Engineer: The site on RecQ-mediated genome instability protein 2 mixes water-shy side chains with glutamines, positive charges and a proline-rich loop. How does a nanobody fit that chemistry?

Target: MASDSPSAGSCRVRGPSPAVRIPTAPPLKLLAEQLRRCAVGGPGAWRLAREPAGRAPLELAVVWMQGRVLEAAEKGSWARLRDPSGVFTVQGLERVPQGKPCLAPGKYVMIMGVIQTCNPEPCLQAVKMTDLSENPIHESMWELEVEDLHRNIP

Starting nanobody: QVQLQESGGGLVQPGGSLRLSCTASESISGLVMVGWYRQISGKERELVARIFMNREGGDYSDSVKGRFTITRDNTKNTVYLQMNSLKRGDTAVYYCNALSIKDDRASNIWGQGTQVTVSS

The predicted pose of the binder on its target:
Amino acid sequence: MASDSPSAGSCRVRGPSPAVRIPTAPPLKLLAEQLRRCAVGGPGAWRLAREPAGRAPLELAVVWMQGRVLEAAEKGSWARLRDPSGVFTVQGLERVPQGKPCLAPGKYVMIMGVIQTCNPEPCLQAVKMTDLSENPIHESMWELEVEDLHRNIP
Amino acid sequence: QVQLQESGGGLVQPGGSLRLSCTASESISGLVMVGWYRQISGKERELVARIFMNREGGDYSDSVKGRFTITRDNTKNTVYLQMNSLKRGDTAVYYCNALSIKDDRASNIWGQGTQVTVSS
């Protein structure tokens, strides 16, 4: 699998191809604090260091995050959310499935988003939103789900 | 999976203009993002411009703001990069890039690239 920032010269037998098709991959789950620590990665991507654990950094572009809505624009163009580790902003919610103007402070939501910026406050461009408010177990378990996922990434 | 085909590259003098086209094999209205990257010889690919299908406006690198404009035509499944006031430093291979998400899986798709050469 070629990286998101393909370098020439990896395909020695047949020569490198200038165009690369990237296989599909599920987005990783993240907490706001992890996203805030990312640095710029390859083209269109961000990099999360894992040096204390002795593991290679992660290349990220699309992520899953959850949070409680702290505030939202009247038309849903943006919302500010909080998870156990911090706050983040999501843009473009009015145009995603199930993101139409039904957002309100106090709702608990799951967001698939493209990373826009990571600091000083993380910002995502929304791809998908799901309202998880009806089952409180989602919020109580989220931090553990993220931690378990990351423990198991080689 | 969506396929991308670039066209419109070529040789142009400094100060000139070119319009690049990126035509998708499927409807672009179903994509999350379409954009242009470029690779200047000896460097890594860098963002030039991109648009998100659920947001107005485009994102531009600082080096091209005011000179390049990204637009789309959903009826032709095509995204355009209008490049004005071209400089020798704009010489690069320009790649179309798209982000598709289906069944919660992301695909980052690249075209084959088109050469833009700014030279007198």

Analyst: Initially, its CDR2 loop meets the target's R95, Q116 and Q125, while CDR3 reaches from T24 to K128. Every structure and outcome here is computed and would need checking by experiment. Numbering is sequential along each chain, not by an antibody scheme. Mutations are always in the nanobody, and the residues they contact are the target's.

Engineer: The first round is E56→W/L99→Q/S107→D. E56 in CDR2 forms a salt bridge with R95, while in CDR3, L99 rests on V62 and S107 grazes T24.

Analyst: Predicted affinity decreases sharply, and no reliable pose emerges. Losing a charge pair and putting polar glutamine against valine could both hurt, but the mutations can't be separated.

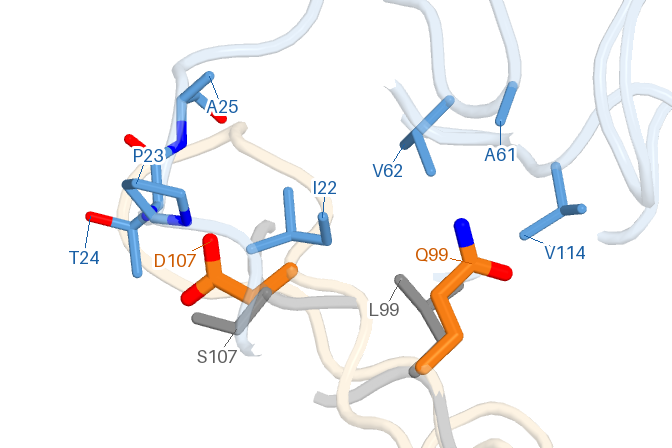
L99→Q/S107→D overlaid on the earlier pose near T24 and V62, with old side chains gray, new ones orange and target residues blue. Each close-up shows one of several predicted models, with close polar atoms joined by dashes; the text goes by what most predictions agree on, which may be fewer bonds.

Engineer: What about V32→G/F52→L/A106→S? V32 in CDR1 touches V127, and F52 in CDR2 covers V114, Q116 and Q125. A106 in CDR3 meets V62 and shares a backbone hydrogen bond with A25.

Analyst: It ranks worse, with an uncertain pose. Each mutation trims nonpolar surface or adds polarity, which may loosen the fit.

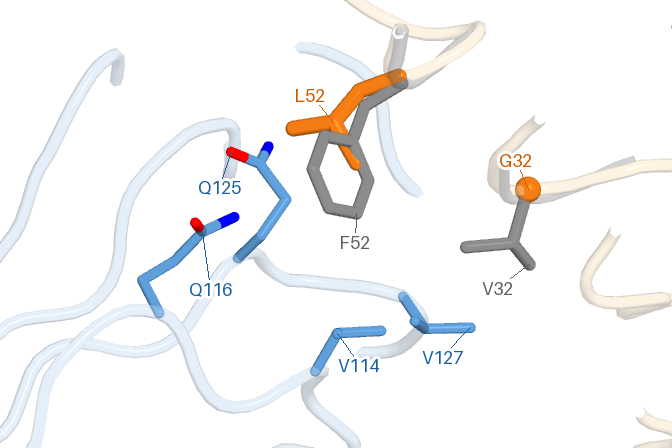
V32→G/F52→L overlaid on the earlier pose beside V114, Q116, Q125 and V127.

Engineer: And D104→E? This CDR3 aspartate lies against W64 and M112 and forms a salt bridge with K128.

Analyst: It is predicted to bind more weakly. Glutamate still meets W64 and M112 but loses the bridge, perhaps because its extra carbon places the charge differently.

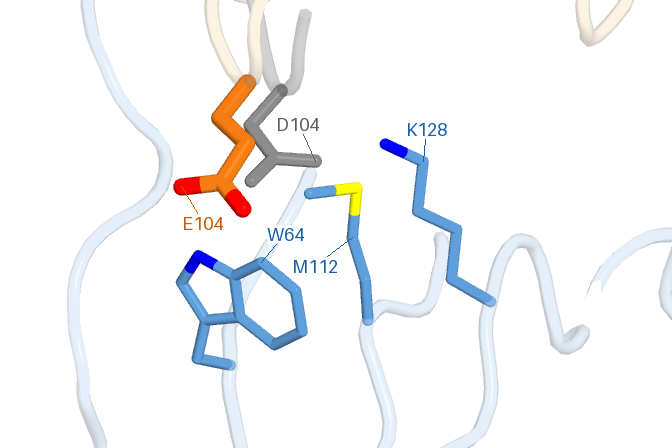
D104→E with W64, M112 and K128.

Engineer: F52→K replaces the ring over V114, Q116 and Q125.

Analyst: That is far less likely to bind, by the model, and has no dependable pose. A flexible, charged chain probably substitutes poorly for a flat nonpolar face.

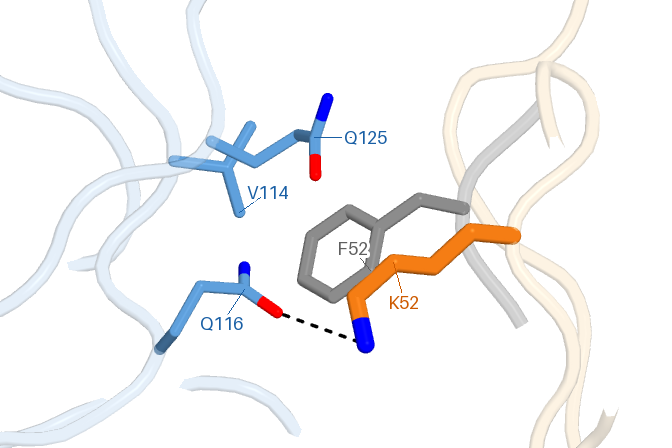
F52→K near V114, Q116 and Q125.

Engineer: How does D104→Y fare, where aspartate meets W64, M112 and K128?

Analyst: The predicted effect is strongly negative, with no trustworthy pose to inspect. Tyrosine cannot form the salt bridge and may be too bulky, so the starting design remains the current lead.

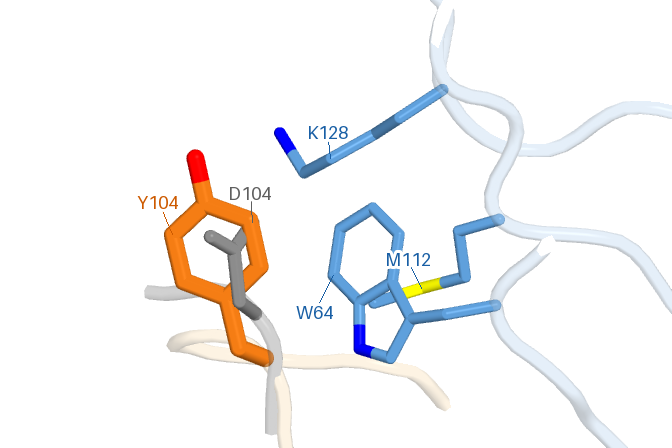
D104→Y beside W64, M112 and K128.

Engineer: Next is A106→Y, at the alanine that touches V62 and bonds to A25's backbone.

Analyst: It is predicted to bind much more tightly and becomes the current lead. Tyrosine keeps the backbone bond and spreads across A25, P26, P27, A61 and V62. Aromatic rings sit well against proline, so it plausibly covers surface that alanine cannot reach. The nanobody's R105 also gains hydrogen bonds to T24.

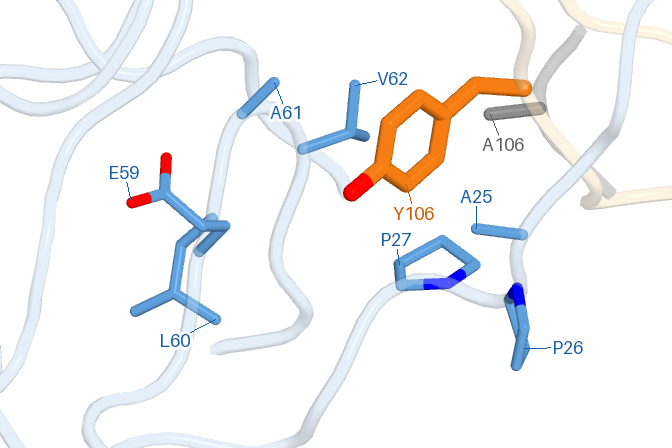
A106→Y among A25, P26, P27, A61 and V62.

Engineer: On that lead, E56→K reverses the charge paired with R95.

Analyst: Predicted affinity is essentially unchanged, so the lead stays. Lysine only brushes R95, and the nanobody's R50 and F52 lose contact with Q116. The salt bridge seems dispensable, perhaps because water competes for those charges.

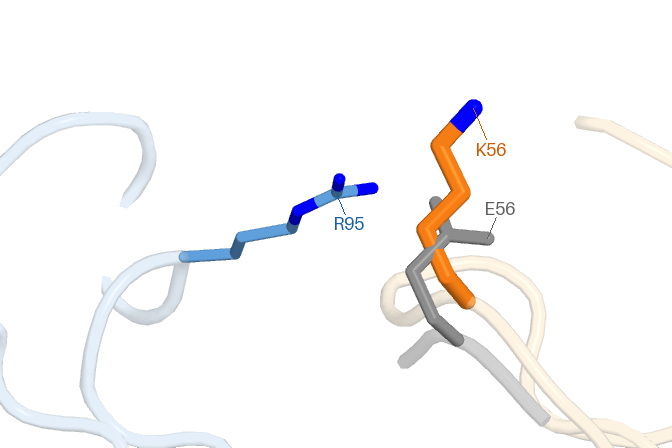
E56→K next to R95.

Engineer: Now take E56→K/I101→F/D103→E. E56 pairs with R95. In CDR3, I101 nestles against V62, M112 and V127, and D103 has no lasting contact.

Analyst: That ranks far worse. The pose shifts, F101 meets P27 and M112, and the nanobody's D104 loses W64, M112 and K128. K56 and E103 make no stable contact. Since E56→K alone is neutral, crowding by phenylalanine is a reasonable suspect, though it isn't isolated.

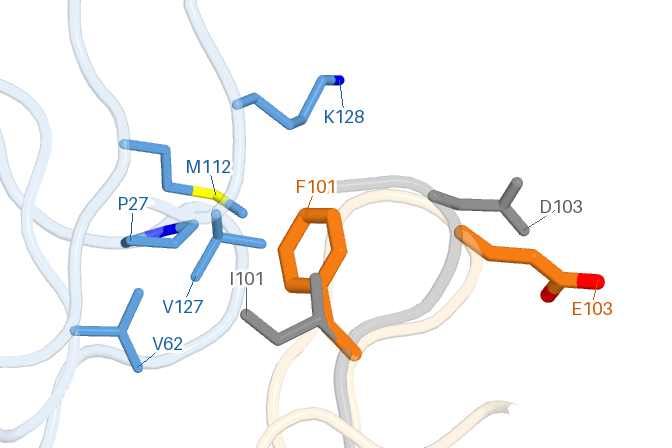
I101→F/D103→E near P27, V62, M112, V127 and K128.

Engineer: R55→T shortens a CDR2 arginine that leans on Q125 and hydrogen-bonds to it.

Analyst: The predicted effect is neutral, and the lead is unchanged. Threonine only skims G92, R95 and Q125, suggesting that arginine's bond contributes little.

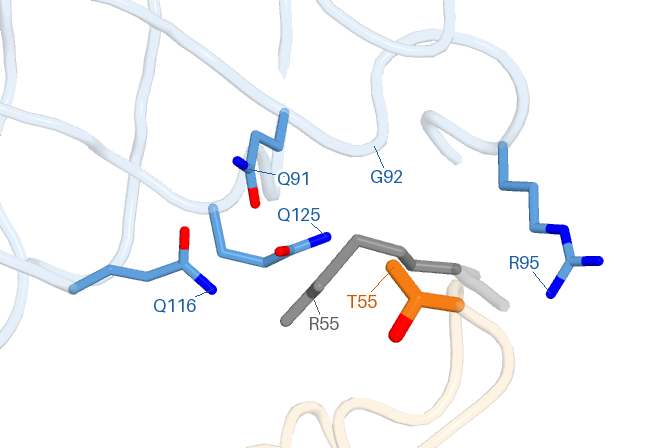
R55→T near G92, R95 and Q125.

Engineer: And F52→I, at the ring covering V114, Q116 and Q125?

Analyst: Predicted affinity decreases steeply, and the pose becomes unreliable. Nonpolar character alone seems insufficient, and branched isoleucine may fit badly where a flat ring lies.

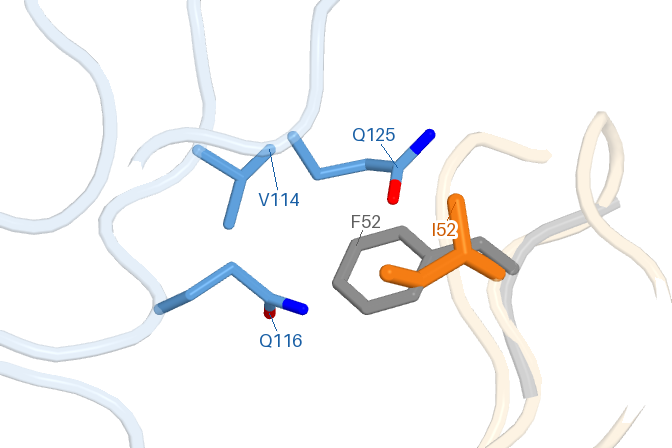
F52→I overlaid on the earlier pose beside V114, Q116 and Q125.

Engineer: D104→E/R105→I/N108→R is all in CDR3. D104 meets W64, M112 and K128. R105 hydrogen-bonds to T24 and lies along it and A25, while N108 grazes I22, G44 and A61.

Analyst: It is less likely to bind, by the model. Isoleucine keeps the packing but cannot make the T24 bonds, and R108 bonds to P43's backbone. E104 retains the K128 bridge this time, so keeping that bridge doesn't ensure a good result. No single mutation can be blamed.

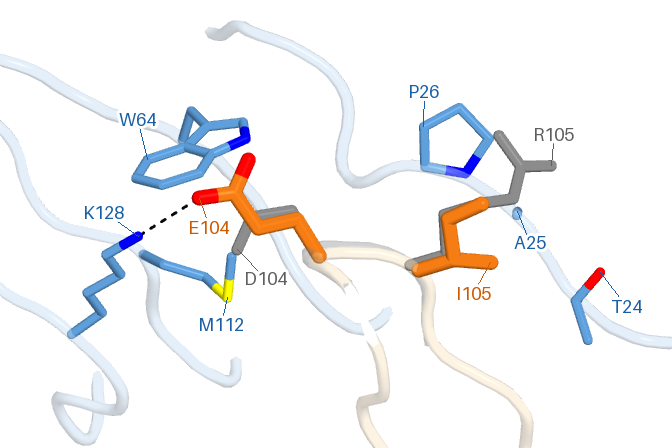
D104→E/R105→I with T24, A25, W64, M112 and K128.

Engineer: What of D103→N/Y106→A/S107→A? D103 has no steady partner, Y106 spans A25 to P27 plus A61 and V62, and S107 rests on T24.

Analyst: It is predicted to bind much more weakly. The pose moves, A106 keeps only the backbone bond, A107 makes glancing contacts and N103 stays free. Removing the ring is the likeliest cause, given its effect when added alone.

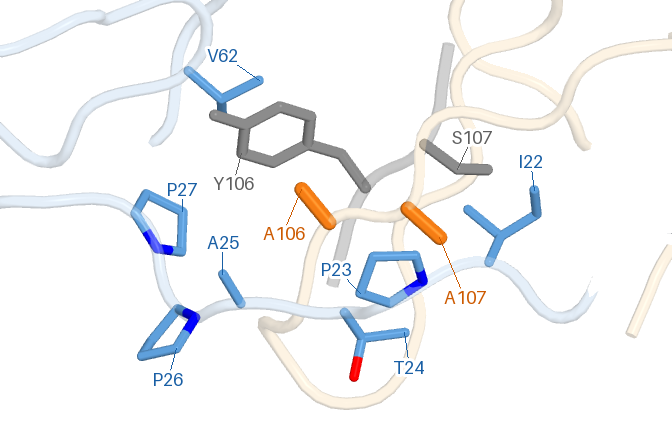
Y106→A/S107→A near T24, A25, P26, P27 and V62.

Engineer: Y106→S changes only that tyrosine on the prolines, A25, A61 and V62.

Analyst: It ranks far worse. Serine keeps the backbone bond and adds another to A25, but the ring's packing disappears. Covering this patch appears to matter more than an extra hydrogen bond.

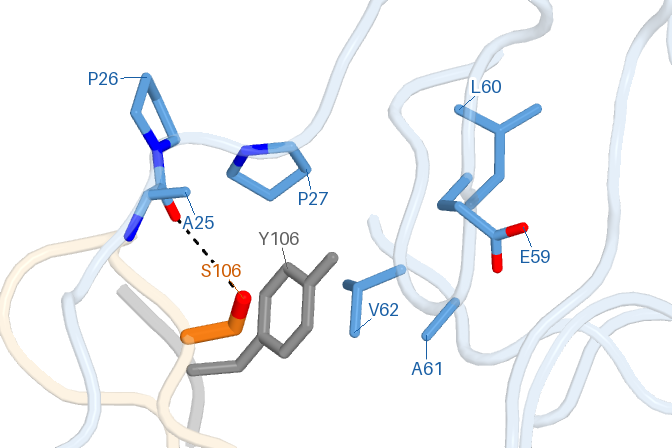
Y106→S among A25, P26, P27, A61 and V62.

Engineer: F52→S puts a small polar residue where the ring meets V114, Q116 and Q125.

Analyst: Predicted affinity decreases. Serine reaches only Q125, which the nanobody's M33 now also touches. Lost coverage probably costs something, but the contacts don't explain why serine does less harm than isoleucine or lysine.

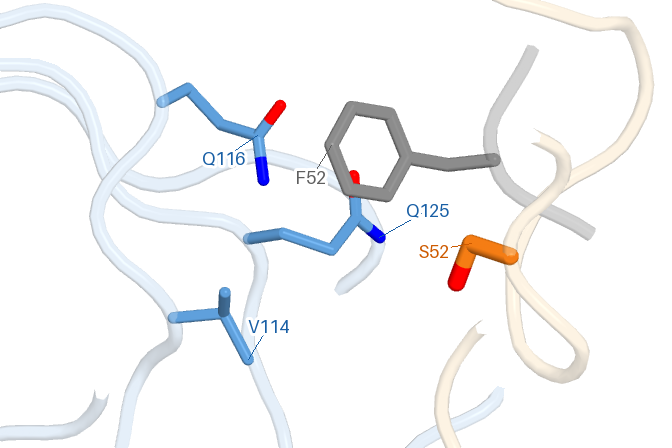
F52→S with V114, Q116 and Q125.

Engineer: Consider M33→R/D103→E/N108→F. Neither M33 in CDR1 nor D103 holds a steady contact, and N108 just brushes I22, G44 and A61.

Analyst: The predicted effect is positive, and all three carry forward in the current lead. R33 hydrogen-bonds to G44's backbone, F108 settles onto G44, A45 and A61, and E103 stays free. Those small target residues plausibly leave room for a ring and expose backbone, though credit can't be divided. The gain comes despite losing the bridge from E56 to R95.

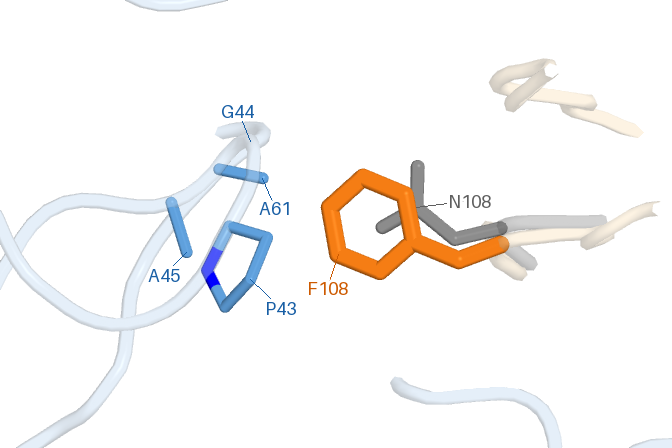
N108→F beside P43, G44, A45 and A61.

Engineer: V32→L lengthens a side chain that, in this lead, only skims V114 and V127.

Analyst: It is more likely to bind, by the model, and becomes the current lead. Leucine sits against both valines, probably closing a nonpolar gap. That seems to outweigh the nanobody's N54 and R55 losing hydrogen bonds to Q125, and its R72 nearing the like-charged R95.

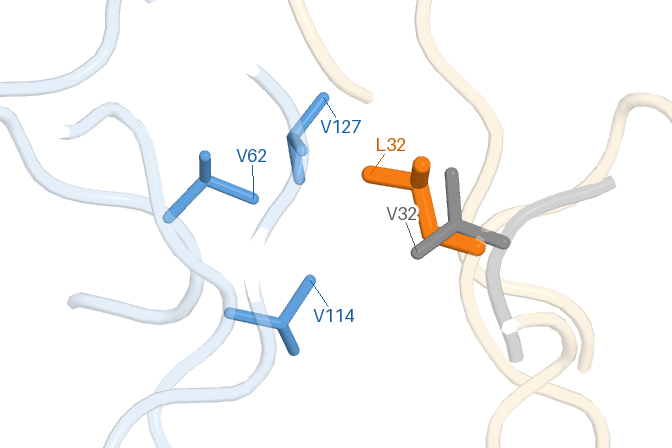
V32→L near V62, V114 and V127.

Engineer: Which design is best overall?

Analyst: That one, carrying V32→L/M33→R/D103→E/A106→Y/N108→F. It ranks far better than the start, and its predicted interface is confident.

Final nanobody: QVQLQESGGGLVQPGGSLRLSCTASESISGLLRVGWYRQISGKERELVARIFMNREGGDYSDSVKGRFTITRDNTKNTVYLQMNSLKRGDTAVYYCNALSIKEDRYSFIWGQGTQVTVSS

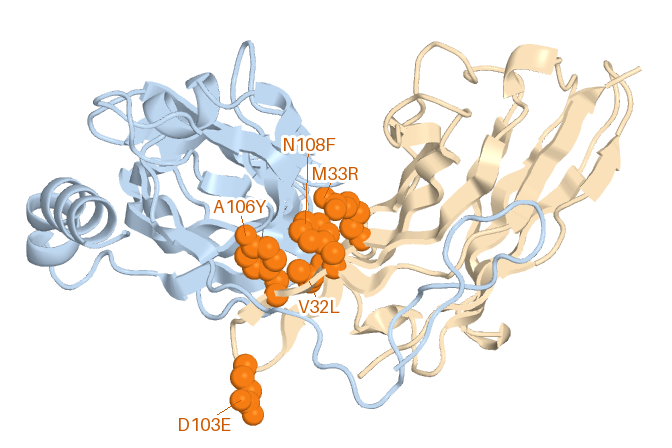
The final complex, with the target pale blue, the nanobody pale orange and side chains that differ from the start as orange spheres.

Engineer: So what does this target want from a binder?

Analyst: The predictions favor well-fitted nonpolar coverage. That means tyrosine at nanobody position 106 over the target's P26 and P27, phenylalanine at 52 over V114, Q116 and Q125, and leucine at 32 against V114 and V127. They also favor short, acidic aspartate at 104 beside K128. Support for R33 and F108 near G44, and for keeping L99, I101 and R105, comes only from combined mutations. Positions 55 and 56 appear more tolerant. The predictions argue against small residues at 106, replacing the ring at 52, or a longer or bulkier side chain at 104.